Fitting a nanobody to a DUF1801 protein

How does a binder grip a surface that mixes exposed aromatic rings with acids, amides and bare backbone? Rings favor nonpolar cover, yet polar groups stripped of water need new hydrogen-bond partners. That is the problem posed by this site, a stretch of strands and loops beside a helix on a DUF1801 domain-containing protein from Planctomycetia.

The target: MVDLDLRKLSAPIEALRPEIKQAYANLDRKWEAIADCLKPVPVAVSYAYFQDEGDFDCLVWQKWNGKKRICIQVNVFKQQSAYGGGDYETTTTPYEEWSAEQRAYMLRHVPGLFEAAEKQTREFIEQTKN

The starting nanobody: QVQLQESGGGLVQPGGSLRLSCAASGSTLNITMMGWYRQPPGKQREWVATIFNDGVTKYADSVKGRFAISRDNAKNTVYLQMNDLKPEDTAVYYCNAIKGGRNSWGQGTQVTVSS

Predicted complex (target, then binder):
């Protein structure tokens, strides 16, 4: 049997601590900057980046605890067998609560969120004209 | 909170068409998506179509090419144009909206496709 030397096994990971800390700080700064760019957008925005039938995962710009924030919004339709109907279970998580892995992954969907934000903002402006 | 009212259901022959309407009242600001579900007799409610606030539309495979969802923001109304209707489209059709992470449902409108 191989004896596990956790100190020896973990040493290369421990040496990465400063770089890991900087990566977290960089991700936080990126998401803060992205949110700042969306502040002029006067309406809620939704960008569906995943779909399975009627279930949607969306990157959204919407009010959360009193101010607009970038969130992941997961919409899962659940059947209610007692009535034969159903209802959505919707979970909304602001970017501050995402894991570092999620913050890094979700950067790929930022262009889609901004495209959706532009379209919805243009539609809002048109409604104000006639 | 959004109040939703469906209309436009009825009896139609196979191959026929109907247009359902869903009028939203109350504040429509921050609605992120609206959609249609249906509940066939003796079955669970199933997804039909969704329209997002950026205008993107999505459809269940069973209705692609026959149904079209659209929106008139001036009237705060979402439509479902149903063409080439089949007996298996018989159901109560429900409108749904999601605003601020909370969903709302209409009371439903009956569509019956029968020869």
């Amino acid at each position: 049997m191989v004896d596990l030397d956790l100190r020896k096994l973990s040493a290369p990971i421990e040496a990465l601590r400063p770089e890991i800390k900087q990566a977290y700080a960089n991700l936080d700064r990126k998401w803060e900057a992205i949110a700042d760019c969306l502040k002029p957008v006067p309406v809620a925005v939704s960008y569906a980046y995943f779909q399975d039938e009627g279930d949607f995962d969306c990157l959204v710009w919407q009010k959360w605890n009193g101010k607009k924030r970038i969130c992941i919004q997961v919409n899962v339709f659940k059947q209610q067998s007692a009535y034969g109907g159903g209802d959505y279970e919707t979970t909304t998580t602001p970017y501050e609560e995402w894991s570092a892995e999620q913050r890094a992954y979700m950067l790929r969907h930022v262009p889609g969120l901004f495209e959706a934000a532009e379209k919805q903002t243009r539609e809002f402006i048109e409604q104000t004209k006639n | 909170q959004v109040q939703l009212q469906e209309s436009g259901g009825g009896l139609v022959q196979p191959g026929g068409s109907l247009r359902l309407s869903c009028a939203a009242s109350g504040s429509t600001l921050n609605i992120t998506m609206m959609g249609w579900y249906r509940q066939p007799p003796g079955k669970q409610r199933e997804w039909v179509a969704t329209i997002f606030n950026d205008g993107v539309t999505k459809y269940a495979d069973s209705v692609k090419g026959r149904f079209a969802i659209s929106r008139d923001n001036a009237k705060n109304t979402v439509y479902l144009q149903m063409n080439d209707l089949k007996p298996e489209d018989t159901a109560v059709y429900y409108c749904n909206a999601i605003k601020g992470g909370r969903n709302s449902w209409g009371q439903g409108t009956q569509v019956t496709v029968s020869s």

All structures and binding changes here come from computation, with nothing measured at the bench. Numbering runs sequentially along each chain, without an antibody scheme. Each round makes swaps in the reference, the best binder so far.

What happens with M33P, N96D and I98P together? All three original side chains rest on the target's Tyr88, and Met33 also touches its Phe56. The combination is predicted to be strongly deleterious, and no reliable complex emerges. Prolines may strip cover from the rings or distort the binder's backbone, but the blame cannot be divided.

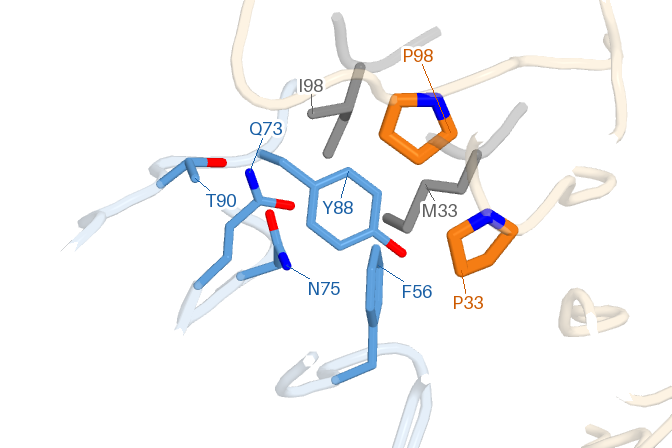
I98P and M33P near the target's Phe56 and Tyr88, with old side chains gray, new ones orange and target residues blue. The close-ups each come from a single predicted structure, whose polar contacts are dashed; the description keeps to bonds found in a majority of the models.

How do T32Y and N53V fare? The binder's Thr32 lies against the target's Ser46, and its Asn53 against the target's Gln120. This pair is predicted to be deleterious, with the binding position left uncertain. Tyrosine may crowd a small space, or valine may suit polar surroundings poorly.

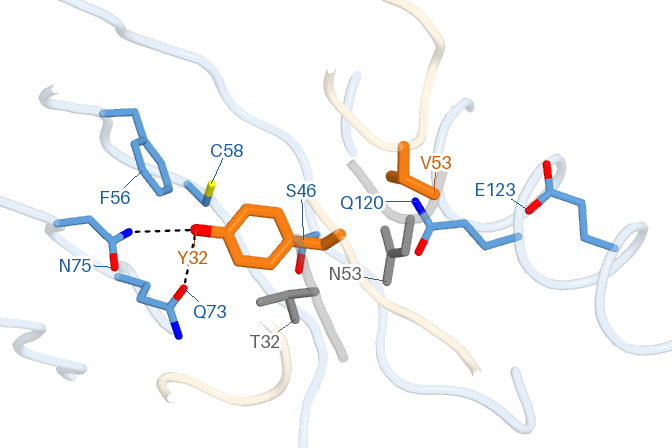
T32Y and N53V with the target's Ser46, Phe56 and Gln120.

And if N53V comes with T50G instead? The binder's Thr50 has no consistent partner, while Asn53 meets the target's Gln120. Again the prediction is deleterious, without a dependable structure. Suspicion falls on the shared valine, though it is never tested alone.

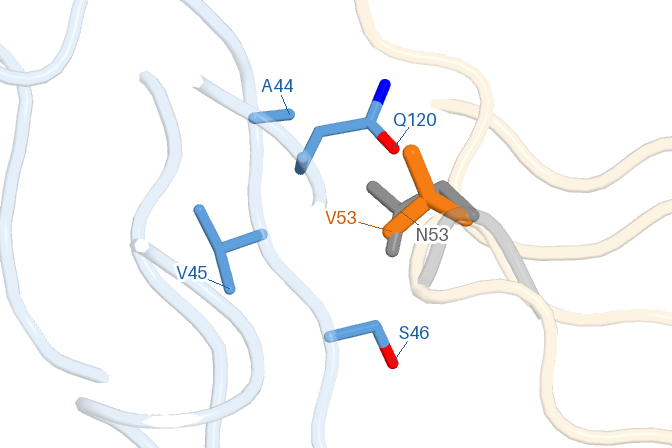
N53V, laid onto the earlier design's pose, near the target's Ser46 and Gln120.

What about N30M alone? Asn30, in the binder's CDR1, sits against the target's Ala44. The swap is predicted to be strongly deleterious, and the nanobody cannot be placed with confidence. A long, nonpolar side chain plausibly fits badly where a short, polar one lay.

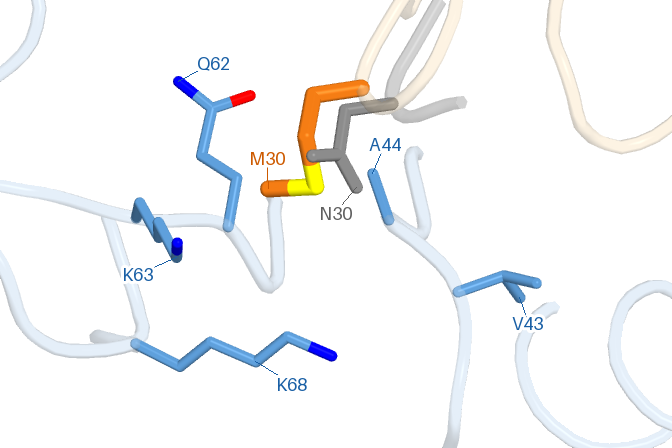
N30M beside the target's Val43 and Ala44.

What do the rings of D54H and G101Y bring? The binder's Asp54 grazes the target's Lys119, and its Gly101 skims the target's Gln73, Thr90 and Thr92. The pair is predicted to be neutral and is not kept. His54 reaches the target's Tyr47, Tyr101 leans on its Thr90, and the binder's Asn53 gains a backbone hydrogen bond to Lys119. Extra contacts need not yield a net gain.

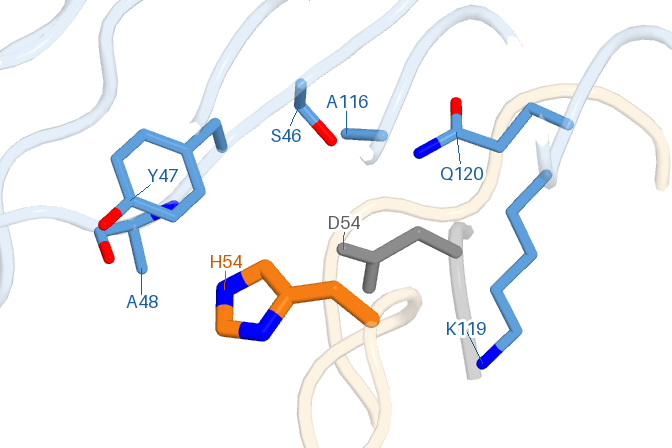
D54H near the target's Tyr47 and Lys119.

How does T50Y play out? The binder's Thr50, in CDR2, makes no lasting contact. The swap is predicted to be beneficial and becomes the reference. Tyr50 lies on the target's Gln51 and Gly54 and hydrogen-bonds to the backbone of its Glu53 and Asp55. The binder's Asn53 also bonds to the target's Lys119, while its Asn96 leaves the target's Tyr88. Tyrosine probably spans a gap that threonine cannot, offering both a flat face and a hydroxyl.

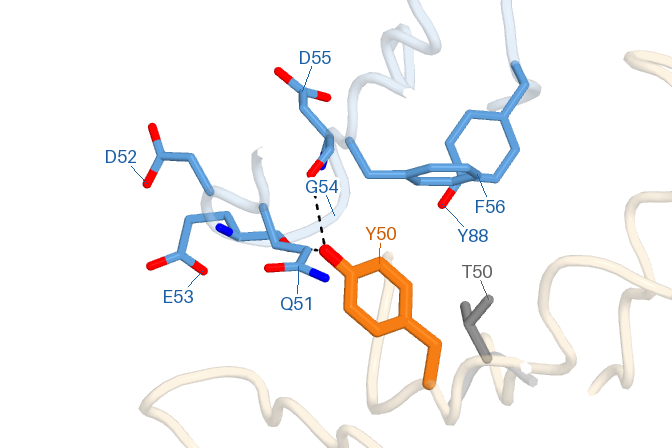
T50Y with the target's Gln51, Glu53, Gly54 and Asp55.

Where do L29Y and G101A lead? The binder's Leu29 rests on the target's helical Phe124, and its Gly101 brushes the target's Gln73 and Thr90. Together they are predicted to be deleterious. Tyr29 keeps Phe124 and adds the target's Gln127, while Ala101 only grazes Gln73. These contacts do not explain the decline.

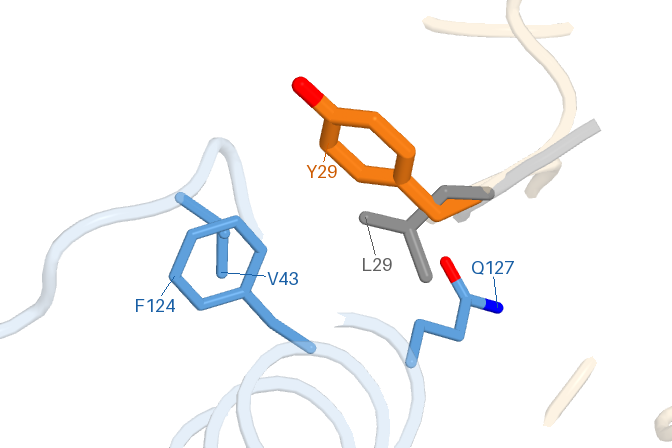
L29Y near the target's Phe124 and Gln127.

What of L29Q, F52H and G101I? Leu29 touches the target's Phe124, the binder's Phe52 covers the target's Ala48, Gln51 and Phe56, and Gly101 lies lightly by the target's Gln73 and Thr90. The predicted effect is strongly deleterious, with no trustworthy arrangement. Two hydrophobic contacts turn polar while a flexible glycine becomes branched, and any of these could matter.

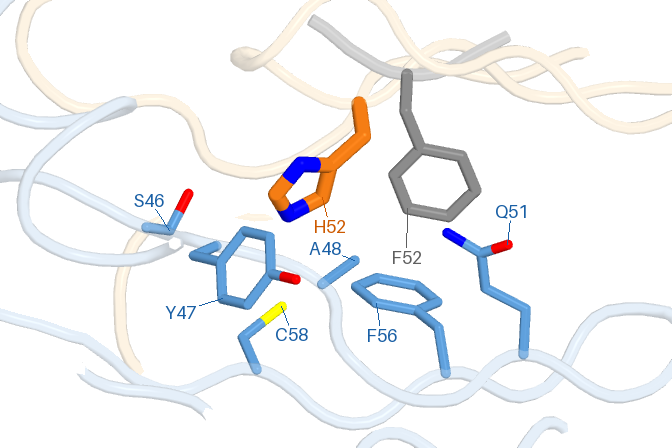
F52H by the target's Ala48, Gln51 and Phe56.

How do T32S and V56R compare with the reference? The binder's Thr32 both hydrogen-bonds to and nestles against the target's Ser46, while its Val56 hardly reaches the target's Gln51. They are predicted to be deleterious. Ser32 keeps the bond but loses the packing, Arg56 bonds to the backbone of the target's Ala48, and the binder's Tyr50 rearranges its hydrogen bonds. Threonine's missing methyl group is a possible cause.

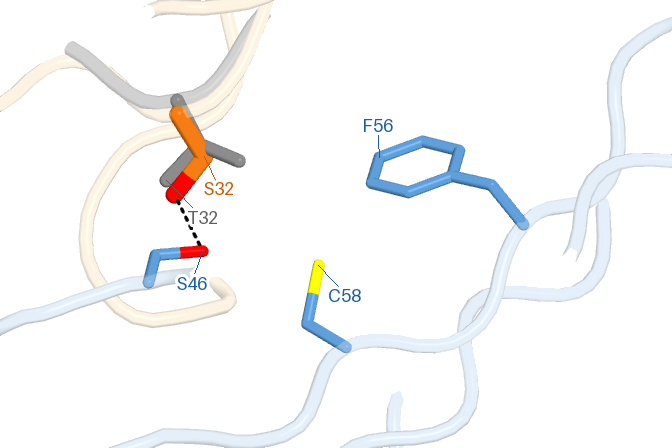
T32S beside the target's Ser46, Phe56 and Cys58.

Suppose V56R is paired with G100E? Val56 grazes the target's Gln51, and the binder's Gly100 is just within reach of the target's Gln62 and Gln73. This pair is predicted to be beneficial, and both swaps enter the reference. Arg56 again bonds to the Ala48 backbone, and Glu100 settles against the target's Ala44, although the binder's Arg45 loses its hold on the target's Phe77, Gln79 and Gly85. Longer side chains seem to put two underused positions to work, but their shares are unknown.

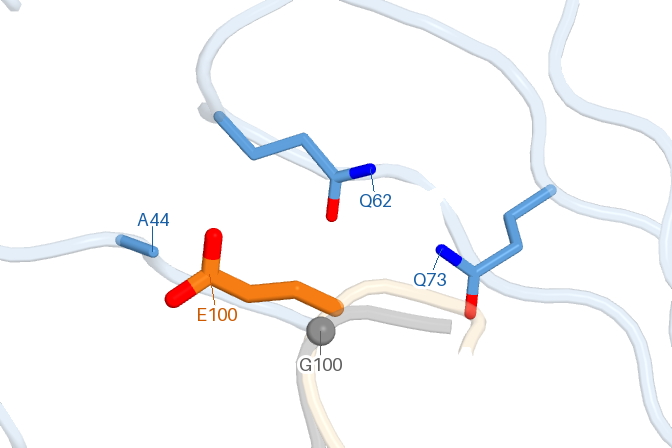
G100E near the target's Ala44, Gln62 and Gln73.

What follows from D54G and G101I? The binder's Asp54 has only a glancing contact with the target's Lys119, as does Gly101 with the target's Gln73 and Thr90. The pair is predicted to be strongly deleterious, and no convincing complex forms. Ile101 has now featured in two steep declines, always in company. Since a variant with tyrosine there holds level, branching near the backbone is a likelier problem than size.

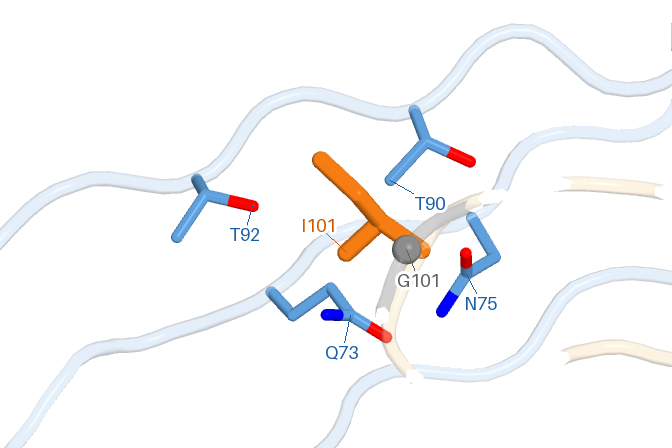
G101I, laid onto the earlier design's pose, near the target's Gln73 and Thr90.

What happens when L29Y joins N30S and K58N? The binder's Leu29 touches the target's Phe124, Asn30 now rests on the target's Val43, and Lys58 skims the target's Gln51. The trio is predicted to be beneficial and is carried forward. Tyr29 covers Phe124 and Gln127, Ser30 packs on the target's Ala44 and bonds to its backbone, and Asn58 remains marginal. The binder's Gln44 also picks up the target's Ser81 and Ala82. Serine's short reach may suit that backbone bond, though no swap is isolated.

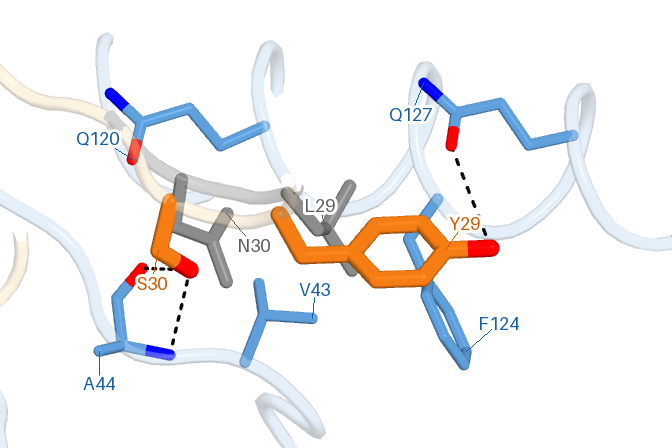
L29Y and N30S with the target's Val43, Ala44, Phe124 and Gln127.

What does G101A do by itself? The backbone of the binder's Gly101 now hydrogen-bonds to the target's Gln73 and Thr90. The swap is predicted to be neutral, so glycine stays. Ala101 trades those bonds for packing on Thr90, and gains and losses elsewhere appear to balance.

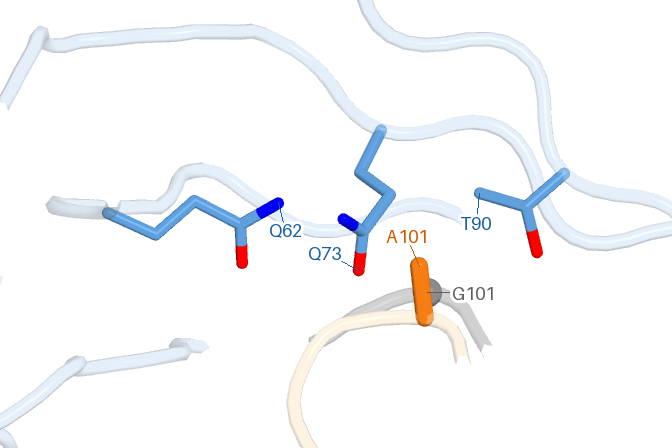
G101A near the target's Gln73 and Thr90.

How do the charges of Y29R and N53D fare? Tyr29 lies on the target's Phe124 and Gln127, while the binder's Asn53 hydrogen-bonds to the target's Ser46 and Lys119. The prediction is neutral, and the reference stands. Arg29 exchanges Phe124 for the target's Val43 and bonds to Gln127. Asp53 forms a salt bridge with Lys119 and bonds to the target's Gln120, but gives up Ser46 and approaches the target's Glu123. Repulsion and lost bonds may cancel the attraction.

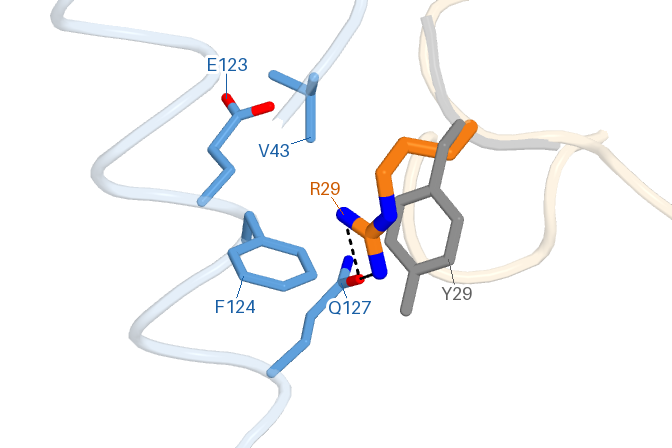
Y29R among the target's Val43, Phe124 and Gln127.

What difference does F52L make? The binder's Phe52 covers the target's Ala48, Gln51 and Phe56. Leucine is predicted to be neutral and is not adopted. It touches the same three residues, suggesting that hydrophobic bulk matters more here than aromaticity.

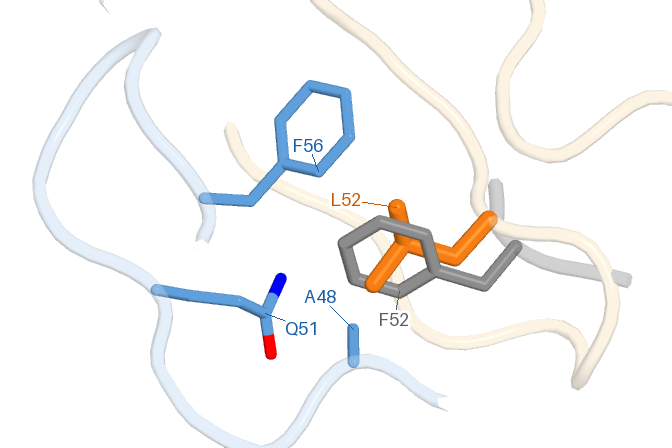
F52L against the target's Ala48, Gln51 and Phe56.

What about S30N with E100N? The binder's Ser30 and Glu100 both press on the target's Ala44, and Ser30 bonds to its backbone. The pair is predicted to be deleterious. Asn30 retains the bond without the packing, and Asn100 only brushes Ala44 and the target's Gln62 and Gln73. A looser fit around Ala44 is a plausible reason.

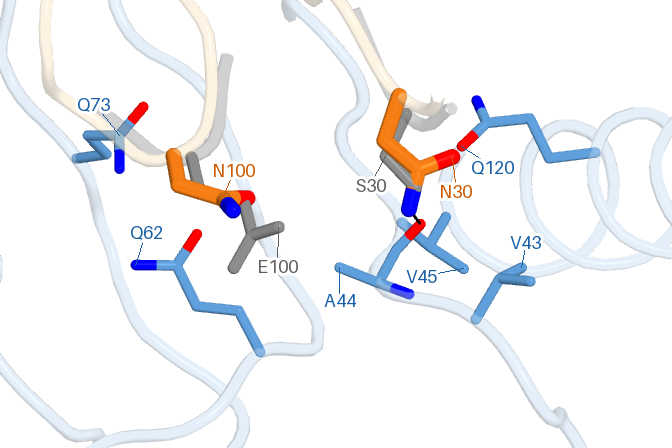
S30N and E100N around the target's Ala44, Gln62 and Gln73.

The best design carries L29Y, N30S, T50Y, V56R, K58N and G100E. It is predicted to be a large improvement on the start, with a confidently modelled interface.

Its sequence: QVQLQESGGGLVQPGGSLRLSCAASGSTYSITMMGWYRQPPGKQREWVAYIFNDGRTNYADSVKGRFAISRDNAKNTVYLQMNDLKPEDTAVYYCNAIKEGRNSWGQGTQVTVSS

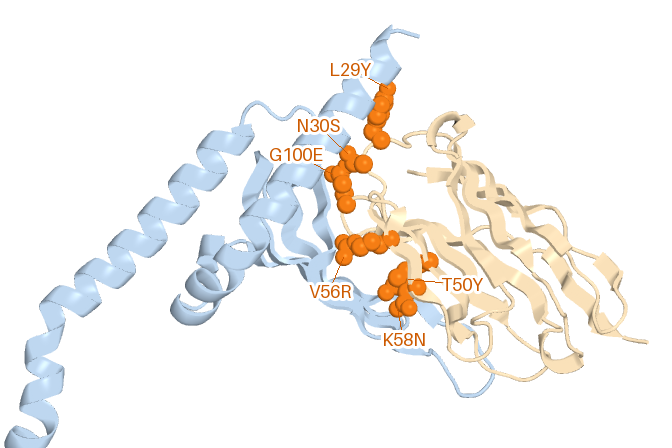
The final complex, target pale blue and binder pale orange, with side chains that differ from the start as orange spheres.

So what does this target want? The predictions favor hydrophobic cover for its Phe56, Phe77 and Tyr88, supplied by the binder's Met33, Tyr37, Ile98, Trp105 and a phenylalanine or leucine at 52. They favor hydrogen-bonding side chains around that patch: Thr32 and Asn53 at the target's Ser46, Arg56 at its Ala48 backbone, and Asn103 and Trp105 at its Asp87. The clearest single gain is the binder's Tyr50, reaching the target's Gln51 to Gly54. With less certainty, they favor Ser30 and Glu100 against the target's Ala44, and Tyr29 on its helix.

The predictions disfavor methionine at binder position 30 most directly. From combined swaps alone, they also caution against prolines at 33 and 98, replacing Thr32, valine at 53 and isoleucine at 101.